# Reading the Binding Site of an EthD Domain-Containing Protein, One Change at a Time

## The site and the starting design

Proline 18 of the target is a good place to start. Its ring gives a binder a nonpolar surface to lie against, while its backbone can still take part in a hydrogen bond. It belongs to an EthD domain-containing protein from *Elsinoe australis*. Around it lie the target's Ser15, Thr19 and Asn21, and across the site runs a stretch from Asn84 to Glu93 that ends in two acidic residues, Glu92 and Glu93.

Target sequence: MSDGKFSIQVLYPASAAPTFNMDYYINVHVKKATDAFKDAGILSCIVSQLDPSSGYCVSTMMIFESKEAVEKNMSGPVAEELRNDVPNFSSEEPISLAGGVVSML

The binder is a small helical protein of 82 residues. Its helices 2 and 3 face the target.

Starting design: GAERLREIFDDLRERLAAVLGAGEPDTQRFLRTIKSNEELVLKDISKARELIARIREYATAKFSEHRAEVEAIFDDIERLAA

A model of the two together, with the target as the first chain:
């Protein structure tokens, strides 16, 4: 069931919270990403507003059908456009965490 | 209206750029985020004031070495948006 699936988690630092534009993020940035990836192996995208005491204010978890799907989507011109779009909603750069999915309910 | 609020945000961004350094990456990112957020509030003075307060919160924490200048800018801007 989870064999071969791969996750990318994007985390925005808590310091971005005061000026983070969630409406733009969801309706423009994430929509562009998911539209671009839907025929390229993305399975889910979950945006969570986090308690800033964790050190982060926003998390986006994406699950892809394979590591190859991640590599294809993250190395293309759309991914560059998405990275360049970050200042439109976040005053801080995010970090990205990647890993193989080992269990899903 | 909207034109008056646009003038206030233009003034805010210009003054922040002058104090924080227009060529600095942190400054440029900040100014772009302001621009994106301001478009959501140009017709609602109450939301514009809330945004100005959030921008102030970020700026005073991020650019603490310029705190006095930043606070002076926001004191003026908040008065104009009153």
């Amino acid at each position: 069931m989870s064999d071969g699936k791969f996750s990318i988690q994007v985390l925005y630092p808590a310091s971005a919270a005061p000026t983070f534009n969630m409406d733009y993020y969801i309706n423009v940035h994430v929509k562009k990403a998911t539209d671009a990836f839907k025929d390229a192996g993305i399975l889910s995208c979950i945006v969570s507003q986090l308690d800033p005491s964790s050190g982060y204010c926003v998390s986006t978890m994406m699950i892809f059908e394979s590591k190859e799907a991640v590599e294809k989507n993250m190395s293309g011109p759309v991914a560059e456009e998405l990275r360049n779009d970050v200042p439109n909603f976040s005053s801080e750069e995010p970090i990205s965490l990647a890993g193989g999915v080992v269990s899903m309910l | 209206g909207a034109e008056r609020l646009r003038e206030i945000f233009d003034d805010l961004r210009e003054r922040l750029a002058a104090v924080l350094g227009a060529g600095e990456p942190d400054t440029q990112r900040f100014l772009r985020t302001i621009k994106s957020n301001e478009e959501l509030v140009l017709k609602d003075i109450s939301k514009a004031r809330e945004l100005i307060a959030r921008i102030r919160e970020y700026a005073t924490a991020k650019f603490s070495e310029h705190r006095a200048e930043v606070e002076a800018i926001f004191d003026d801007i908040e008065r104009l948006a009153a």

On helix 2, the binder's Arg29, Arg32, Thr33, Ser36 and Asn37 run along the target from Glu93 to Asn21. On helix 3, Arg54, Glu57 and Tyr58 gather at Pro18, and Lys62 forms a salt bridge with Glu92. Both the structures and the binding outcomes here are computed from models of the two proteins together; nothing has been measured.

Each trial changes the best design so far, called the parent.

## Helices 2 and 3 around Thr19 and Pro18

Trial 1 changes asparagine 37 to tyrosine, on helix 2. It is predicted to diminish binding greatly, so the parent stays. In the parent, the Asn37 side chain hydrogen-bonds to the backbone of the target's Thr19 and rests against Asn21. Tyr37 lies against both residues but loses the hydrogen bond. Probably the large ring is a poor substitute for a small amide here.

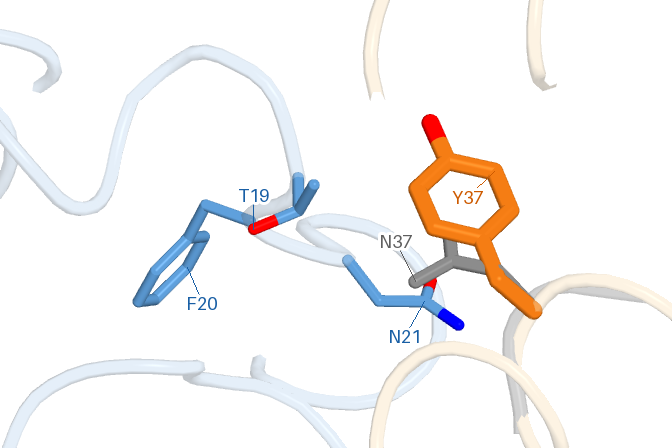
Asparagine 37 to tyrosine, with the old side chain in gray, the new one in orange and the target's Thr19, Phe20 and Asn21 in blue. The close-ups each come from a single predicted structure, whose polar contacts are dashed; the text counts only contacts that most of the models share.

Trial 2 changes arginine 54 to tyrosine and tyrosine 58 to arginine, both on helix 3. The pair is computed to be very unfavorable, and the parent is kept. Arg54 hydrogen-bonds to the backbone of the target's Pro18 and lies against its ring. Tyr58 covers Ser15, Pro18, Thr19, Ser91 and Glu92, with hydrogen bonds to Glu92 and the Ser91 backbone. With the two swapped, the model finds no trustworthy placement. The binder's overall charge is unchanged, so the likely issue is where the ring and the charge sit.

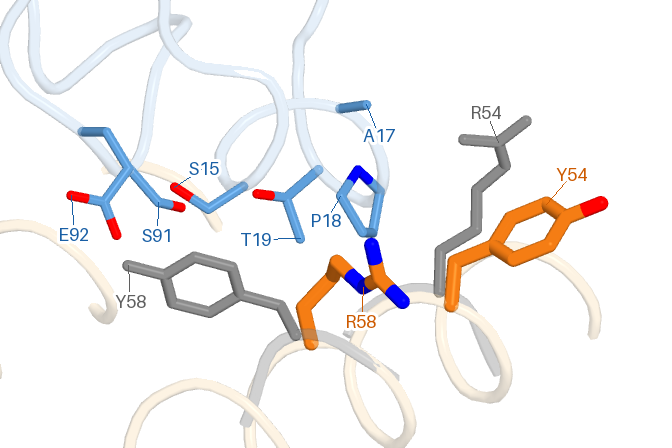
Arginine 54 to tyrosine and tyrosine 58 to arginine, laid onto the parent's pose near the target's Ser15, Pro18, Thr19, Ser91 and Glu92.

Trial 3 changes serine 36 to aspartate on helix 2 and isoleucine 55 to phenylalanine on helix 3. It comes out far behind in the prediction, and the parent remains. Ser36 hydrogen-bonds to the target's Asn21 and to the backbone of Asn88, while Ile55 only grazes Thr19. The variant has no reliable modeled position. A negative charge in place of a small neutral hydroxyl may be part of the trouble, but the larger ring at 55 could be too.

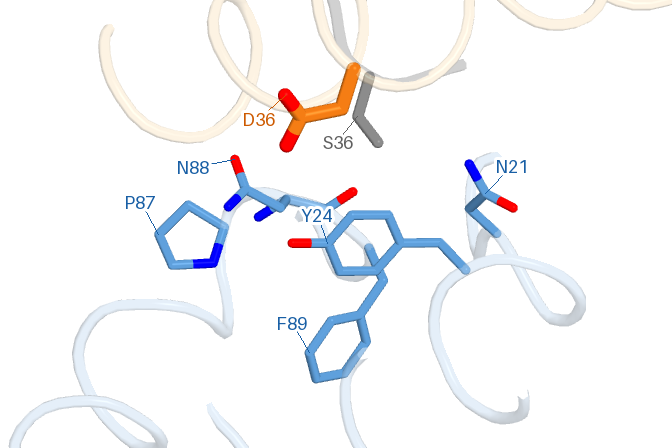
Serine 36 to aspartate, laid onto the parent's pose near the target's Asn21, Pro87 and Asn88.

## Arginine 29 at the acidic end, and its neighbors

Trial 4 changes arginine 29 to methionine on helix 2 and isoleucine 55 to leucine on helix 3. Together they are expected to hurt binding, and the parent is retained. Arg29 lies against the target's Pro87, Ser91, Glu92 and Glu93 and forms a salt bridge with Glu93. Met29 covers the same four residues without the salt bridge. Leu55 grazes Thr19 just as Ile55 did, and the binder's Thr33 gains contact with Ser91. The lost charge pairing is a plausible cause, though not an isolated one.

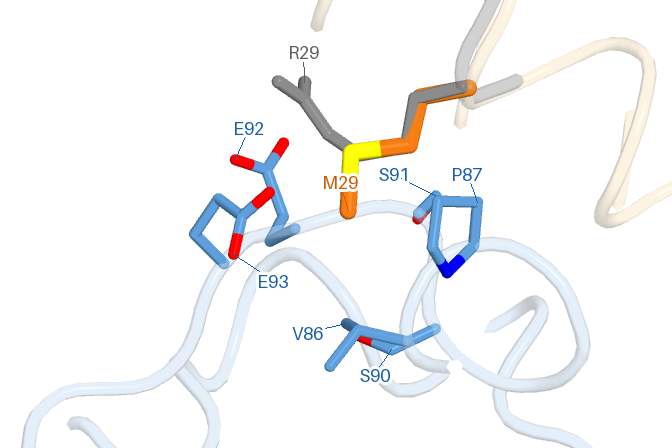
Arginine 29 to methionine, with the target's Pro87, Ser91, Glu92 and Glu93 nearby.

Trial 5 changes arginine 54 to lysine and glutamate 57 to histidine, on helix 3. The prediction puts it far behind the parent, which stays. Both original side chains lie against the target's Pro18, and Arg54 also hydrogen-bonds to its backbone. The new pair settles into no dependable pose. Lysine keeps the positive charge, so charge alone does not seem to be enough, but the histidine may share the blame.

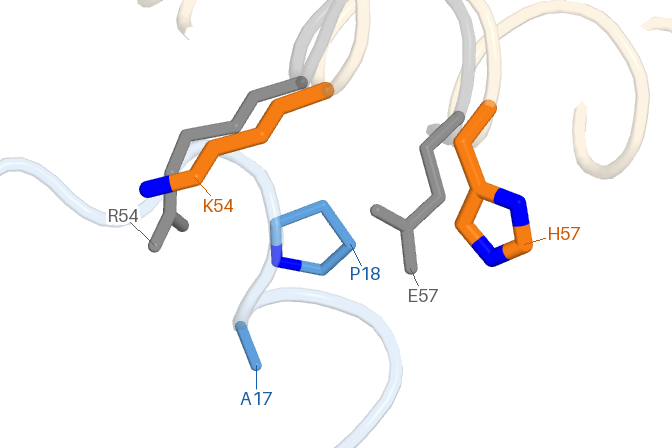
Arginine 54 to lysine and glutamate 57 to histidine, beside the target's Ala17 and Pro18.

Trial 6 changes arginine 29 to glutamate. This is computed to be very unfavorable, and the parent is unchanged. Where Arg29 pairs with the target's Glu93, Glu29 brings a negative charge toward Glu92 and Glu93, and the model cannot place the complex with confidence. Like charges repelling is the natural inference, and here a single change carries the whole effect.

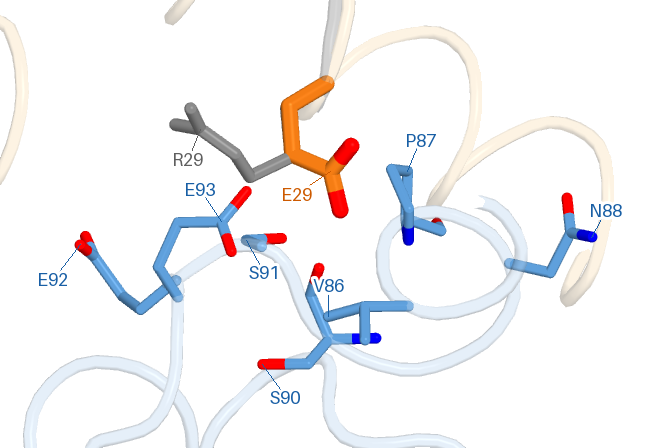
Arginine 29 to glutamate, laid onto the parent's pose near the target's Pro87, Ser91, Glu92 and Glu93.

Trial 7 changes asparagine 37 to tyrosine on helix 2 and tyrosine 58 to lysine on helix 3. Binding is predicted to drop sharply, so the parent holds its place. The change at 37 removes the amide that bonds to the backbone of the target's Thr19; the change at 58 removes the ring that spans Pro18 to Glu92. No credible pose results. Since tyrosine 37 is predicted to be very costly alone, the share due to lysine 58 cannot be read.

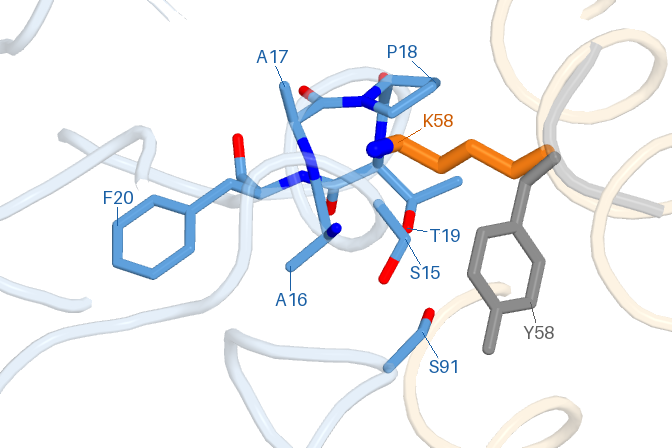
Tyrosine 58 to lysine, laid onto the parent's pose near the target's Ser15, Pro18, Thr19 and Ser91.

Trial 8 changes arginine 29 to methionine and leucine 40 to arginine, both on helix 2. The predicted effect is neutral, and the parent is kept. Met29 again covers Pro87, Ser91, Glu92 and Glu93 without the salt bridge. Leu40 has only slight contact with the target's Asn21; Arg40 grazes Asn21 and Asp23. The new positive charge near Asp23 may offset the one lost at 29, though the pair cannot prove it.

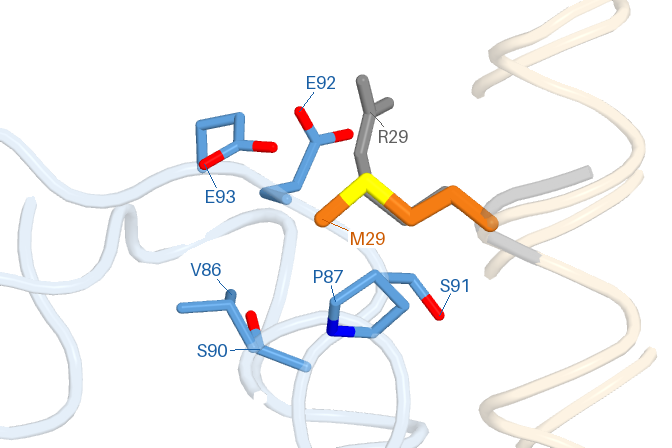
Arginine 29 to methionine, shown with the target's Pro87, Ser91, Glu92 and Glu93.

Trial 9 changes arginine 29 to tyrosine and asparagine 37 to aspartate, on helix 2. It is expected to hurt binding badly, and the parent stays. The salt bridge to the target's Glu93 depends on the charge at 29, and the bond to the Thr19 backbone on the amide at 37. The model offers no firm pose for the replacements. Both changes make the binder more negative against an acidic edge, which may contribute, but neither is tested alone.

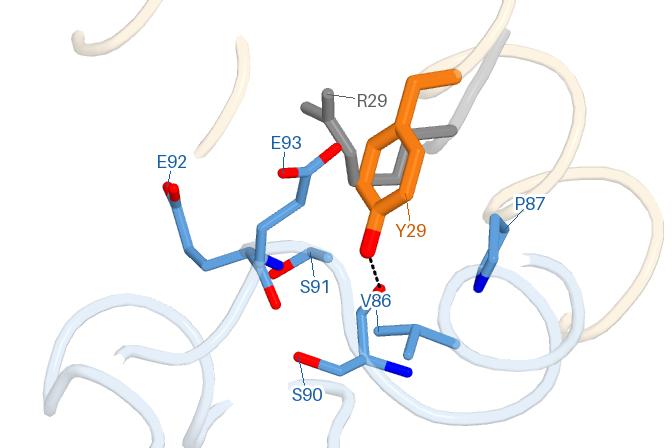
Arginine 29 to tyrosine, beside the target's Pro87, Ser91, Glu92 and Glu93.

## Outside the contact surface, and the edge at Asn21

Trial 10 changes valine 19 to alanine on helix 1 and serine 64 to lysine in a loop. It is predicted to boost binding, and both changes are carried forward in a new parent. Neither position has a lasting contact with the target, before or after, so the contacts do not explain the gain. Lysine's added positive charge might suit an acidic target at a distance, but the two changes are not separated.

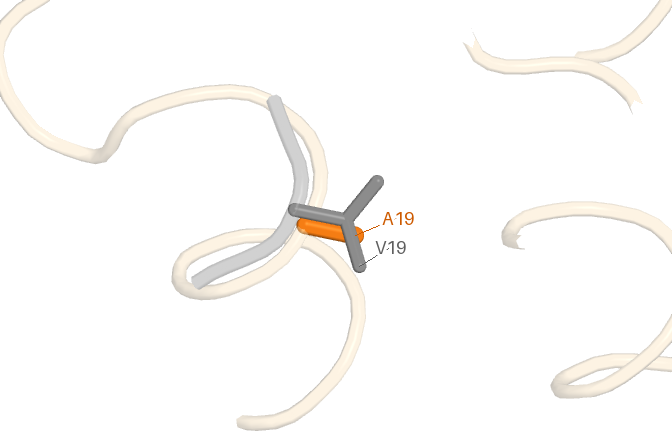
Valine 19 to alanine, with no target residue close enough to be drawn.

Trial 11 changes glutamine 28 to glutamate and leucine 40 to glutamine, on helix 2. The pair comes out ahead in the prediction and becomes part of the parent. Position 28 has no steady contact with the target either way. Leu40 merely grazes Asn21 and Asp23, whereas Gln40 hydrogen-bonds to Asn21. Arg29 also gains a hydrogen bond to the backbone of the target's Ser91. A polar side chain plausibly suits polar Asn21 better than leucine does, though the share due to position 28 is unknown.

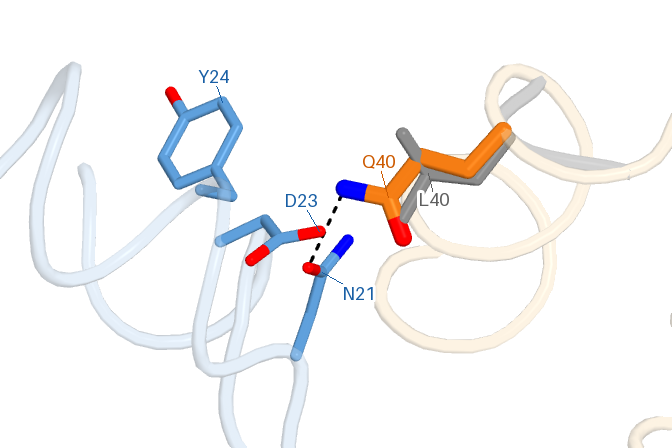
Leucine 40 to glutamine, near the target's Asn21, Asp23 and Tyr24.

Trial 12 changes isoleucine 55 to threonine, on helix 3. This is computed to be favorable, and threonine 55 joins the parent. The residue still only grazes the target's Thr19. Nearby, the binder's Asn37 gains a hydrogen bond to Asn21 but no longer lies against it, and Ser36 loses its own bonds to Asn21. That exchange does not clearly account for the gain; a smaller, more polar side chain beside Thr19 may simply fit better.

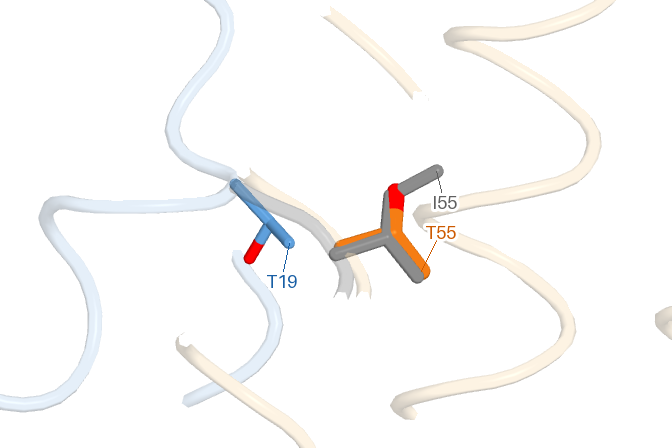
Isoleucine 55 to threonine, beside the target's Thr19.

## Arginine 54 at Pro18, and lysine 43 behind the interface

Trial 13 changes lysine 47 to alanine and arginine 54 to lysine, on helix 3. The pair is predicted to weaken binding greatly, leaving the parent as it was. Lys47 has no steady contact with the target, while Arg54 holds the Pro18 backbone through a hydrogen bond and lies against the ring. The variant lacks a trustworthy pose. Losing arginine's broader polar group is a reasonable suspect, but alanine 47 is not ruled out.

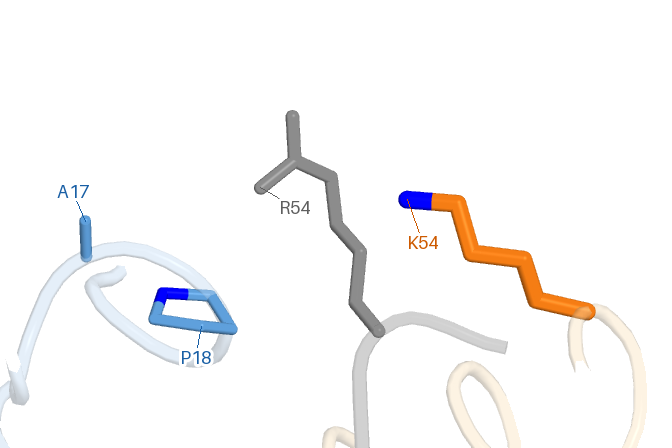
Arginine 54 to lysine, laid onto the parent's pose near the target's Ala17 and Pro18.

Trial 14 changes leucine 5 to phenylalanine on helix 1 and lysine 43 to alanine on helix 2. It falls behind in the prediction, and the parent is retained. Neither position has a lasting contact with the target in either version. The one visible shift is at the binder's Thr33, which no longer lies against the target's Phe89. Why distant changes would cause this is not clear from the contacts.

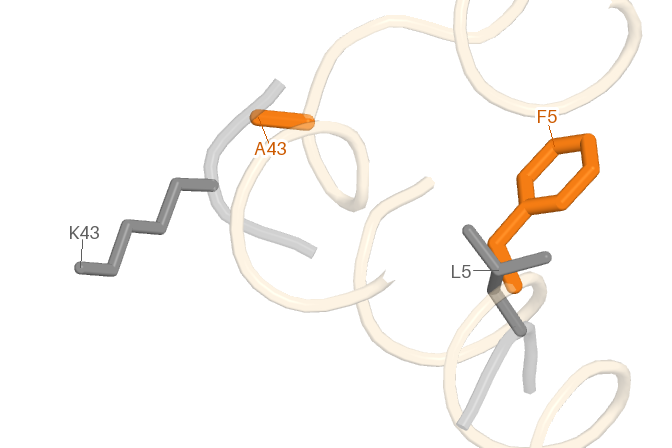
Leucine 5 to phenylalanine and lysine 43 to alanine, with no target residue close enough to be drawn.

Trial 15 changes lysine 43 to alanine on helix 2 and arginine 54 to lysine on helix 3. It is computed to be unfavorable, and the parent stays. Lys54 is left grazing the target's Pro18 and Thr19, without arginine's hydrogen bond to the Pro18 backbone. Thr33 again loses its contact with Phe89. The weaker hold on Pro18 probably matters, but position 43 changes too.

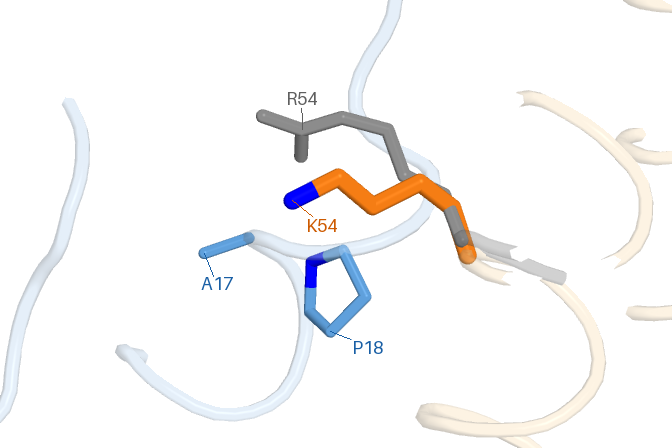
Arginine 54 to lysine, with the target's Ala17 and Pro18 nearby.

Trial 16 changes serine 36 to glutamate on helix 2 and arginine 54 to valine on helix 3. Binding is expected to suffer heavily, and the parent is kept. Ser36 bonds to the backbone of the target's Asn88, and Arg54 to that of Pro18. Valine's side chain cannot form a hydrogen bond, and glutamate puts a larger, charged group where a small hydroxyl sat. Either could explain why no dependable pose appears.

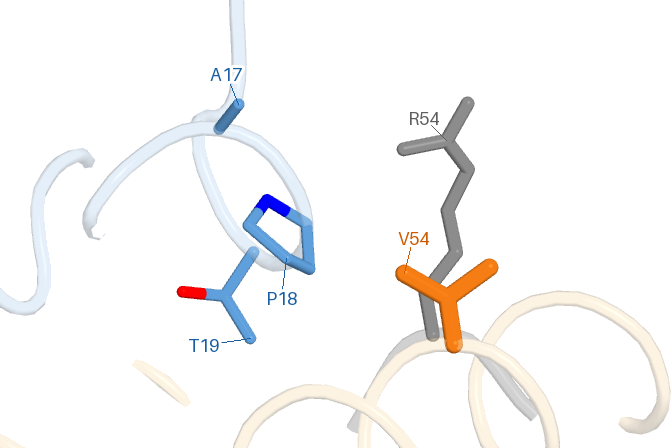
Arginine 54 to valine, laid onto the parent's pose near the target's Ala17, Pro18 and Thr19.

## Threonine 33 against the loop, and the residues behind it

Trial 17 changes phenylalanine 30 to histidine and threonine 33 to leucine, on helix 2. It is predicted to be far less favorable than the parent, which remains. Phe30 only grazes the target's Ser91. Thr33 does much more: its side chain hydrogen-bonds to the backbones of Pro87, Ser90 and Ser91, its own backbone bonds to that of Pro87, and it lies against Phe89, Ser90 and Ser91. Leucine's side chain can make none of those hydrogen bonds, a likely reason that the model loses its confident pose, though histidine 30 may add to the harm.

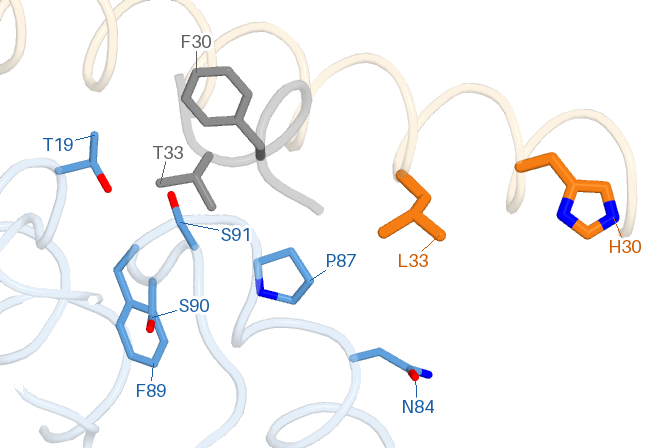
Phenylalanine 30 to histidine and threonine 33 to leucine, laid onto the parent's pose near the target's Pro87, Phe89, Ser90 and Ser91.

Trial 18 changes isoleucine 45 to alanine, on helix 3. The prediction shows essentially no difference, and the parent is not replaced. Position 45 has no steady contact with the target in either form. The only shift is that the binder's Arg29 no longer lies against Glu93. Trimming this side chain appears to be tolerated.

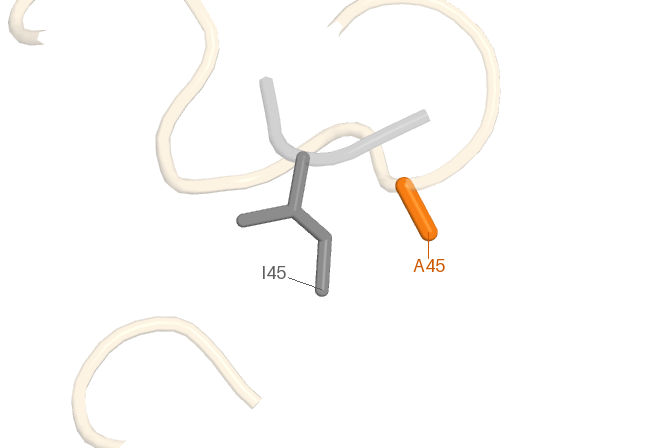
Isoleucine 45 to alanine, with no target residue close enough to be drawn.

Trial 19 changes lysine 43 to alanine, on helix 2. Alone, it is expected to hurt binding, and the parent stands. Lys43 has no lasting contact with the target, and neither does Ala43, so the contacts give no explanation. The loss of a positive charge facing an acidic protein is one possibility. The result also suggests that this change contributes to the drops in trials 14 and 15.

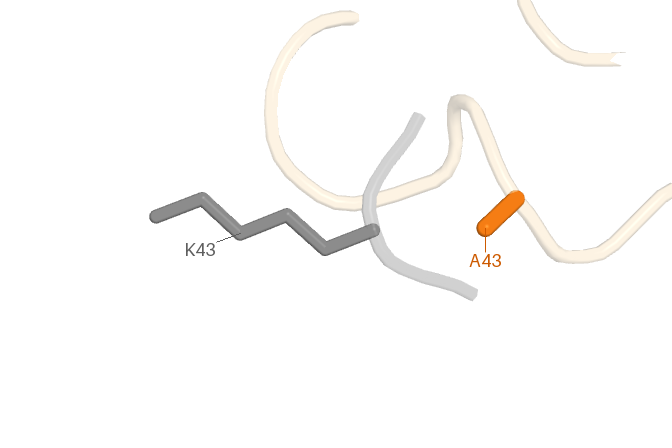
Lysine 43 to alanine, with the parent binder laid onto the new pose and no target residue close enough to be drawn.

## The best design

The best design is the parent left after trial 12. It carries alanine 19, glutamate 28, glutamine 40, threonine 55 and lysine 64, and it is predicted to bind far better than the starting design.

Final design: GAERLREIFDDLRERLAAALGAGEPDTERFLRTIKSNEEQVLKDISKARELIARTREYATAKFKEHRAEVEAIFDDIERLAA

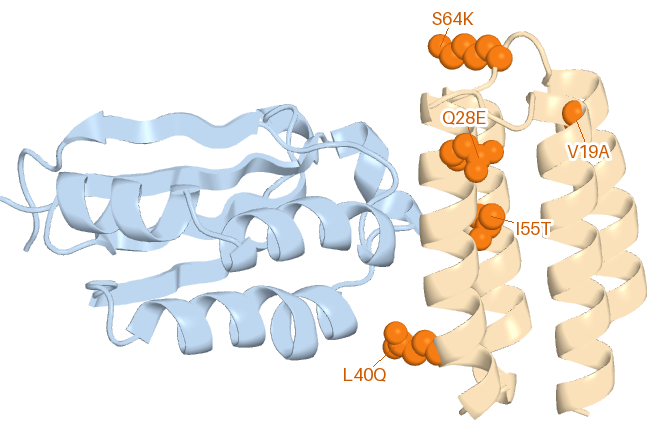
The whole final complex, with the target in pale blue, the binder in pale orange and the side chains that differ from the start as orange spheres.

## What this target wants from a binder

At the acidic end, the predictions favor positive charge. Arginine 29 pairs with the target's Glu93, and lysine 62, never varied, pairs with Glu92. A glutamate at 29 is the clearest thing to avoid. Methionine there is less damaging, with a result that depends on its companion change.

Along the loop from Asn84 to Ser91, the predictions favor small, neutral, hydrogen-bonding side chains: threonine at 33 and serine at 36. Leucine at 33 and acids at 36 fare badly, though always alongside another change. Arginine 32, also never varied, bonds to the Asn84 backbone.

Near Thr19 and Asn21, asparagine suits position 37, and a tyrosine there is costly by itself. Glutamine at 40 arrives as part of a favorable pair, while threonine at 55 earns its gain alone.

At Pro18, the favored arrangement is arginine at 54 and tyrosine at 58, with glutamate 57 alongside. Every replacement tried at these three positions accompanies a drop, but none was tested alone, so the size of each contribution remains open.

Finally, residues that do not touch the target still count. Lysine 43 is favored over alanine, and the pairing of alanine 19 with lysine 64 helps in the prediction, for reasons the contacts do not show.